The target was a bacterial DUF1579 domain-containing protein.

Target sequence: MHAEPLPEHQWLNRLVGSWRSEASAQMGPNEPPIKLEGTESFRSVGGVWFIGEGTGQMPGGDPTQTIMSLGYDGRQGRYVGTFLGSMMHEIWIYVGSLDAARQKLVLDTTGPNFEQDGMAQYQDIIEFISDDHRTLSSQILDKEGVWQPFMTAHYYRTA

Starting minibinder sequence: KLTEEESQFVFFILRFKGGNTRAFFESFAKQGKIDQLYELEEKLEENPESVIAKMIAKALRNFLEEIEKQ

All structures and affinity changes described here were computed, and none was confirmed by experiment.

The first mutant changed the binder's F to Y at position 11, G to Q at position 19 and A to V at position 59. Predicted affinity decreased sharply. Y11 kept most of the phenylalanine's contacts but brought a hydroxyl to the largely nonpolar patch of target A23, A25, I34 and L36. Q19 reached target M88 and W92, while V59 traded target Q116 for F114. Crowding at either formerly small residue may have contributed. The starting design remained the parent.

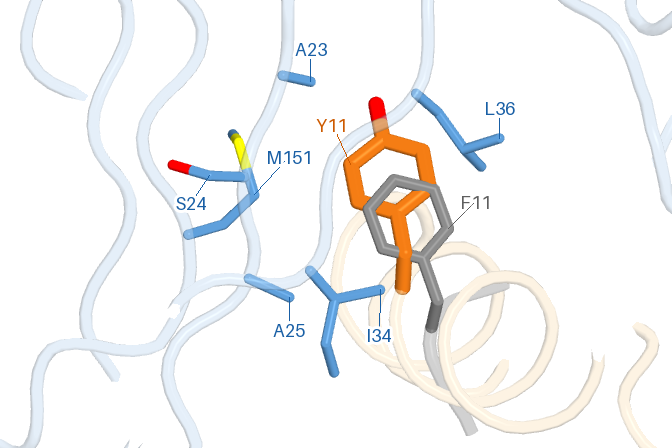
F to Y at position 11 beside target A23, A25, I34 and L36, with the old side chain gray, the new one orange and target residues blue. Only one of the repeated predictions is pictured each time, with dashes for its possible hydrogen bonds; a bond that most other predictions lack is treated as absent in the text.

Swapping F to Y at position 12 and I to V at position 13 left predicted affinity essentially unchanged. Y12 stayed against target M58 and T64 but lost M87, and V13 still reached target F114. These conservative swaps were not retained.

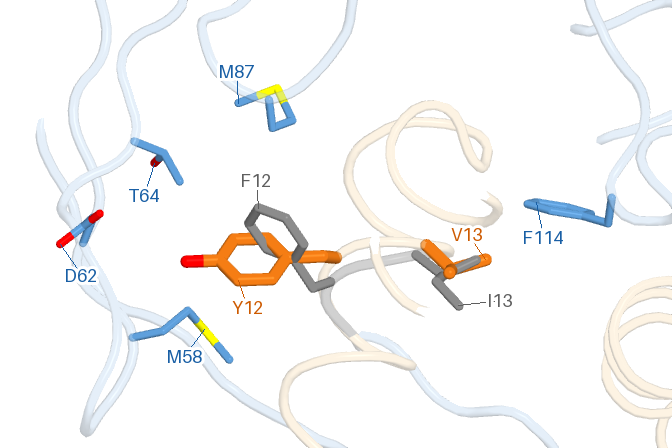
F to Y at position 12 and I to V at position 13, with target M58, T64, M87 and F114.

With L to Y at position 2, S to A at position 50 and M to Y at position 55, predicted affinity was similar to the parent's. Y2 preserved contact with target M27 and E31, and position 50 had no consistent partner either way. Y55 lay against target F114 and E115 but no longer D142. The larger rings offered no apparent advantage, and the parent was kept.

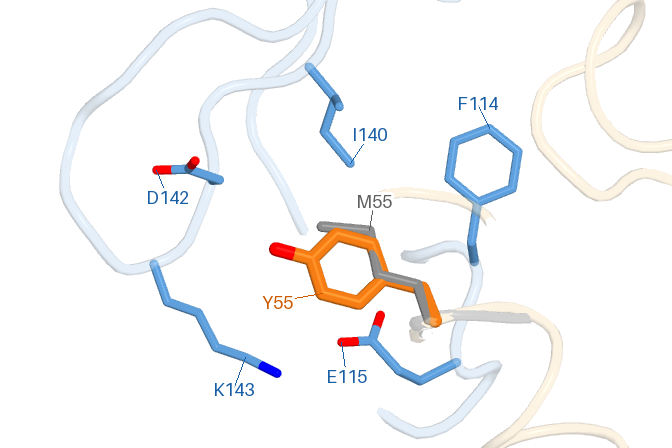
M to Y at position 55, near target F114, E115 and D142.

The next mutant combined F to D at position 16 with A to P at position 59. Predicted affinity was far lower, and the binder could not be placed reliably. F16 had rested on target T64, F83 and M87, a mostly hydrophobic surface ill suited to a carboxylate. Proline could also have disrupted binder helix 4, though both explanations were tentative without a dependable structure.

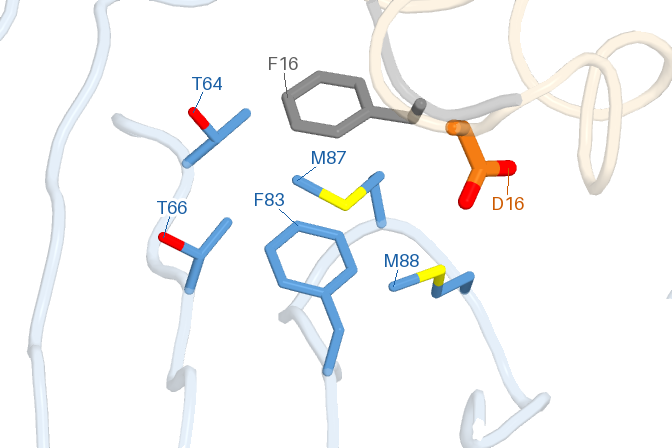
F to D at position 16, with target T64, F83 and M87.

Changing S to D at position 7, K to E at position 17 and I to V at position 56 greatly decreased predicted affinity. Binder K17 had lain along target W92, Y122 and F150 and formed a salt bridge with D124. E17 kept the aromatic contacts but placed a negative charge beside that aspartate. Repulsion was the likeliest cause, since D7 and V56 still touched target I34 and F114, respectively.

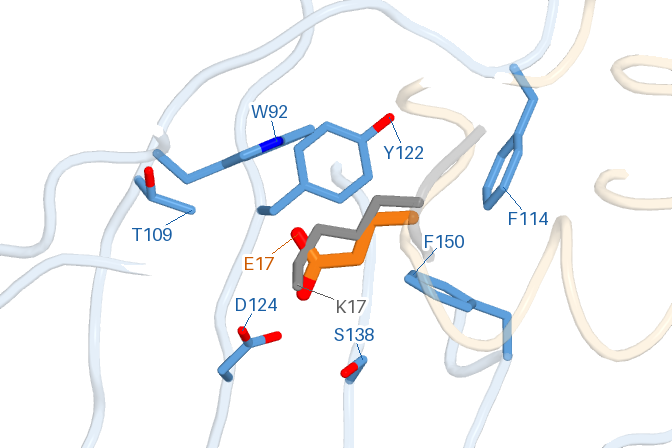
K to E at position 17 among target W92, Y122, D124 and F150.

For V to F at position 10 with A to K at position 59, predicted affinity was much lower and the binding geometry was uncertain. In the parent, V10 had touched target M27, and A59 had sat against target E115 and Q116. Either larger side chain might have overfilled its site.

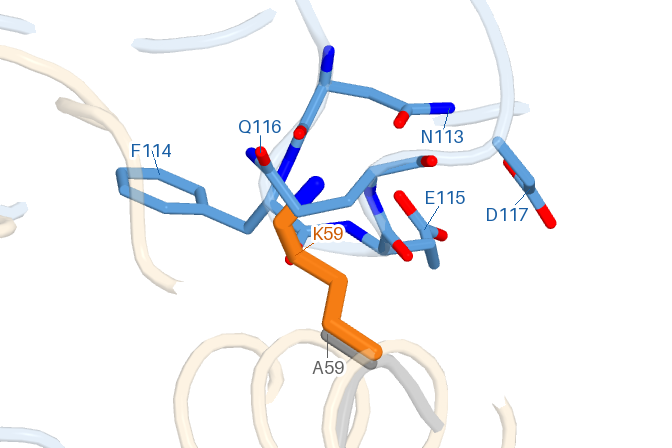
A to K at position 59, overlaid on the parent's pose, near target E115 and Q116.

Another mutant carried V to L at position 10, G to R at position 18 and K to N at position 58. Predicted affinity decreased steeply. L10 still met target M27, but R18 lay against target W92 without the glycine's backbone hydrogen bond to Q116. N58 gave up a salt bridge to target D117, although it also removed a positive charge near K143. Either lost polar interaction could have mattered.

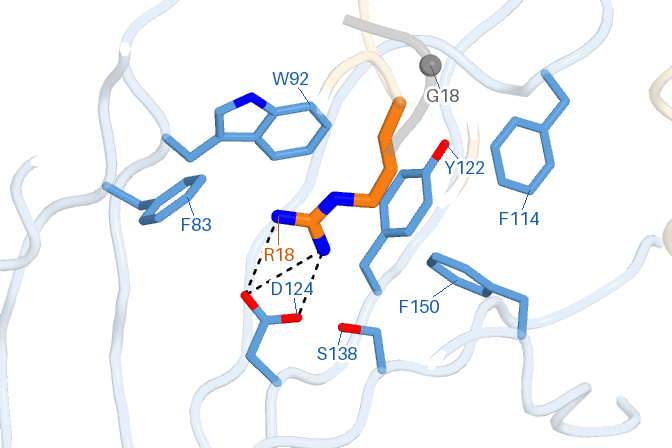
G to R at position 18, with target W92, F114 and Y122.

Replacing N with A at position 20 and A with G at position 59 increased predicted affinity. A20 kept the contact with target M87, offering a methyl group in place of a polar amide, while G59 only grazed target F114 and E115. Binder G18 gained a backbone hydrogen bond to target Y122, and binder M55 reached target I140. The smaller residues may have allowed closer seating, though neither was tested alone. This mutant became the parent.

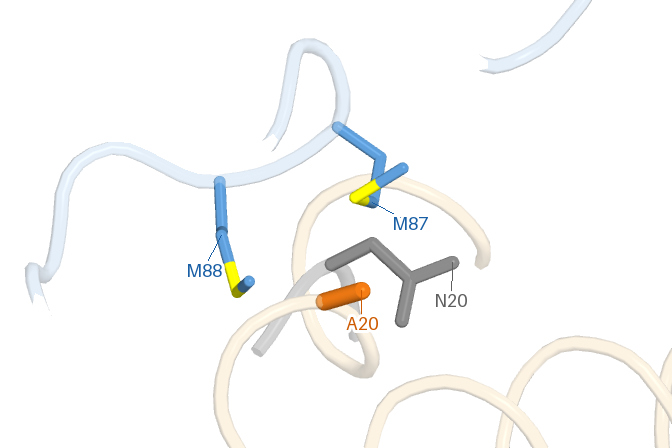
N to A at position 20, beside target M87 and M88.

When L to A at position 2 accompanied F to Y at position 12, predicted affinity was lower than the new parent's. A2 lost a backbone hydrogen bond to target E31. Y12 hydrogen-bonded to the backbone of target Q57 but left L36 and P59. Tyrosine had been tolerated here earlier, so the decrease may have reflected position 2 or the altered parent.

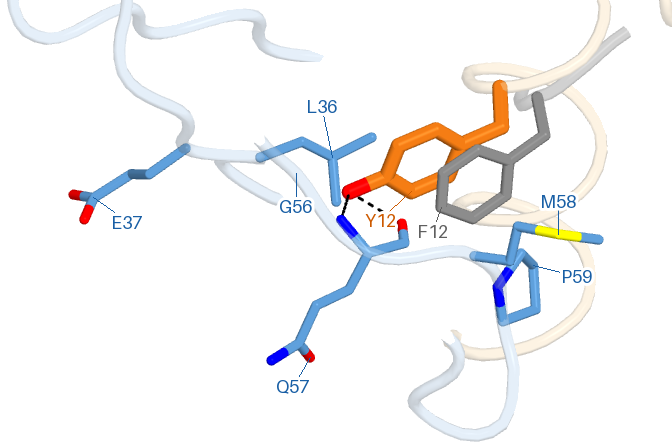
F to Y at position 12, with target L36, Q57, M58 and P59.

Swapping L to Y at position 14 and R to K at position 22 decreased predicted affinity. Y14 retained target F150 but moved from F114 toward A25 and M27, and K22 lacked the arginine's backbone hydrogen bond to target Q116. Binder K17 also lost contact with target D124. Leucine perhaps fitted better between the target's phenylalanines.

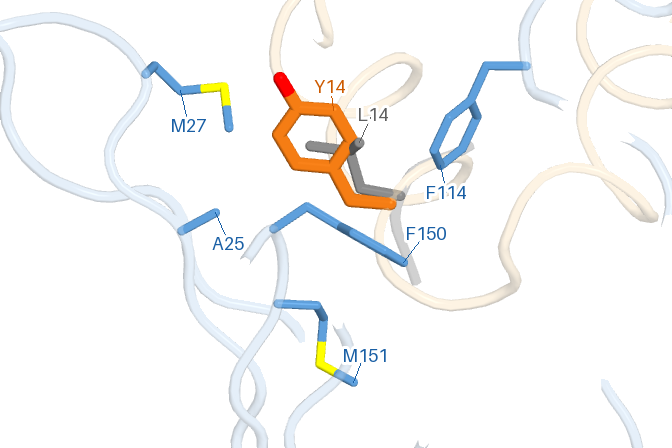
L to Y at position 14 among target A25, M27, F114 and F150.

The pairing of R to F at position 15 and A to H at position 23 made little difference to predicted affinity. F15 kept target M151 and added A23 but lost the hydrogen bond to Y155, while binder H23 reached target M88 and H89. The added packing may have offset that bond and the lost contact between binder K17 and target D124. The parent was unchanged.

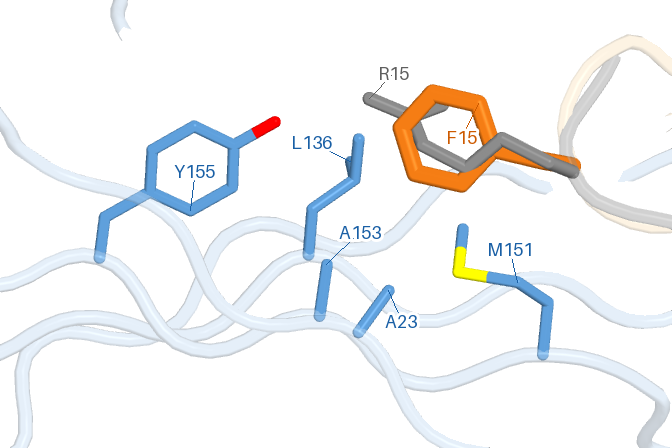
R to F at position 15, near target A23, M151 and Y155.

With K to S at position 1, F to M at position 11 and F to V at position 12, predicted affinity held steady. Position 1 remained peripheral. M11 covered the same target strands as phenylalanine and added K35, whereas V12 kept only target L36. Neither ring appeared essential, but the swaps were not adopted.

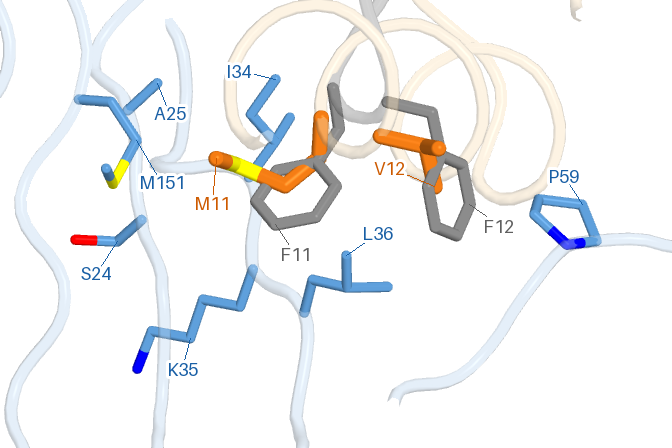
F to M at position 11 and F to V at position 12, with target A25, I34, K35, L36 and P59.

Changing Q to E at position 8 and I to V at position 52 also produced no clear shift in predicted affinity, and the parent stood. E8 still touched target P59. V52 exchanged target Q148 for F114 while retaining F150, keeping a nonpolar side chain against aromatic partners.

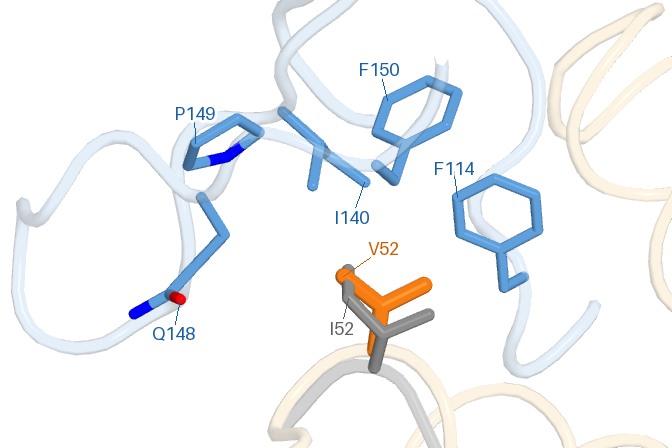
I to V at position 52, beside target F114, Q148 and F150.

A further mutant had F to M at position 11, F to D at position 12 and R to Q at position 15. Predicted affinity was about the same, so the parent was retained. M11 added target M151, but D12 made only glancing contact, and Q15 left target M151 and Y155 for L36. Binder K17 lost contact with target D124 and F150. The contacts did not readily explain this tolerance.

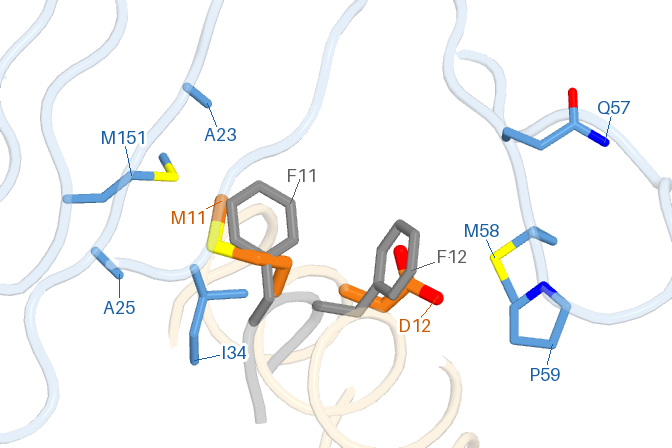
F to M at position 11 and F to D at position 12, with target A23, I34, M58, P59 and M151.

For K to G at position 1 with F to S at position 16, predicted affinity was lower. Position 1 scarcely met the target in either form. S16 kept target M87 but lost T64, T66 and F83. Together with the earlier aspartate mutant, this suggested that position 16 needed a large hydrophobic side chain.

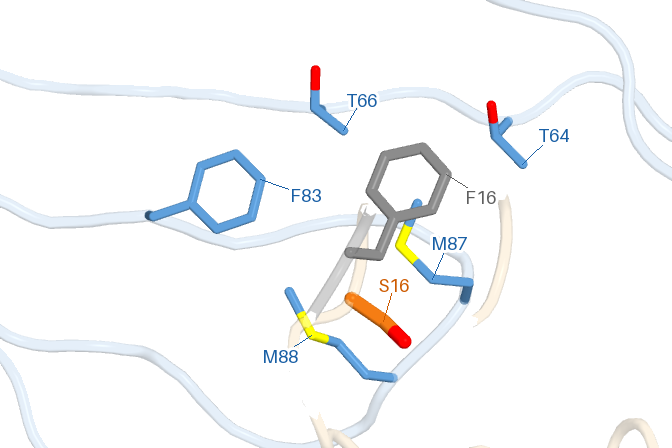
F to S at position 16, with target T64, T66, F83 and M87.

The combination of F to I at position 11, F to L at position 24 and I to V at position 52 gave higher predicted affinity. I11 traded target A25 for K35, and binder Q8 gained a hydrogen bond to that lysine's backbone. L24 moved from target M58 and M87 to P59, and V52 again met target F114 and F150. The valine had appeared in a neutral mutant, pointing tentatively to a better fit at position 11 or 24. All three swaps passed into the new parent.

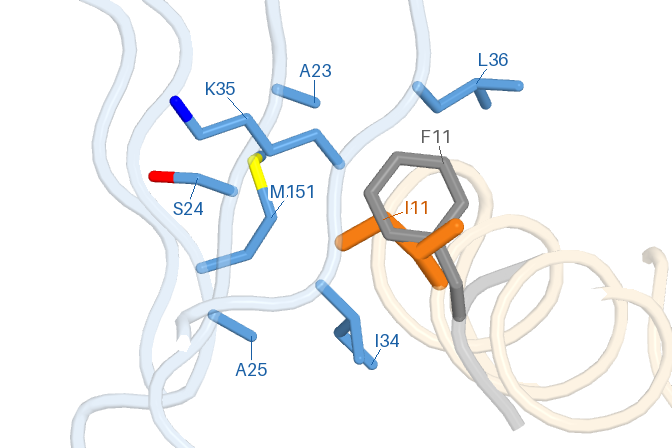
F to I at position 11, against target A23, A25, I34, K35 and L36.

Swapping G to A at both positions 18 and 19 decreased predicted affinity. A18 touched target P112, N113 and F114 but lost the backbone hydrogen bond to Y122, and A19 pressed more closely on target M88, E90 and W92. Despite the extra packing, the methyl groups may have hindered the backbone's close approach.

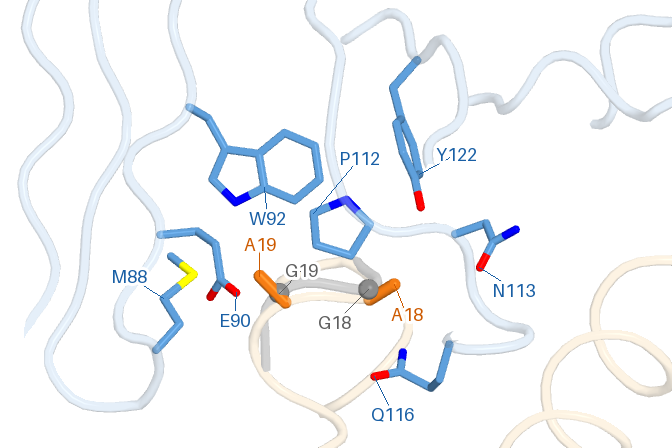
G to A at positions 18 and 19, with target M88, W92, P112, Q116 and Y122.

The best design carried isoleucine at position 11, alanine at 20, leucine at 24, valine at 52 and glycine at 59. Its interface was modelled with confidence, and its predicted affinity was much higher than that of the starting design.

Final sequence: KLTEEESQFVIFILRFKGGATRALFESFAKQGKIDQLYELEEKLEENPESVVAKMIAKGLRNFLEEIEKQ

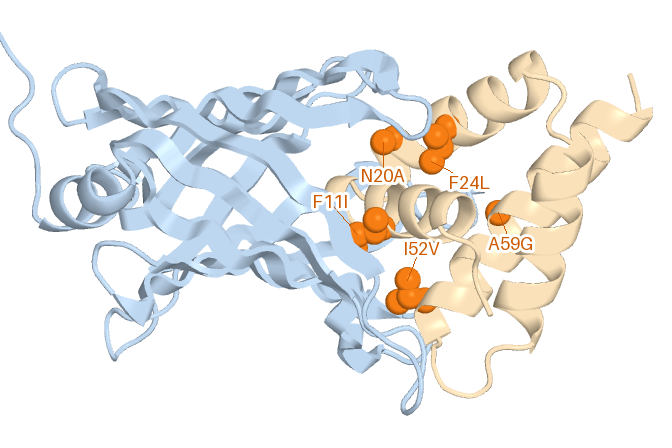
The final complex, with the target pale blue, the binder pale orange and side chains differing from the start as orange spheres.

Overall, the predictions favored a hydrophobic binder face: isoleucine at position 11 against target I34 and L36, phenylalanine at 16 against target F83 and M87, and aliphatic residues at 14 and 52 against target F114 and F150. They also favored lysine at binder positions 17 and 58, near target D124 and D117, glycine at 18 and 19, and very small residues at 20 and 59. Binder positions 12 and 15 were more permissive. Although swaps were always tested in combination, the results argued against small polar residues at 16, negative charge at 17, any side chain at 18 or 19, and anything larger than alanine at 59.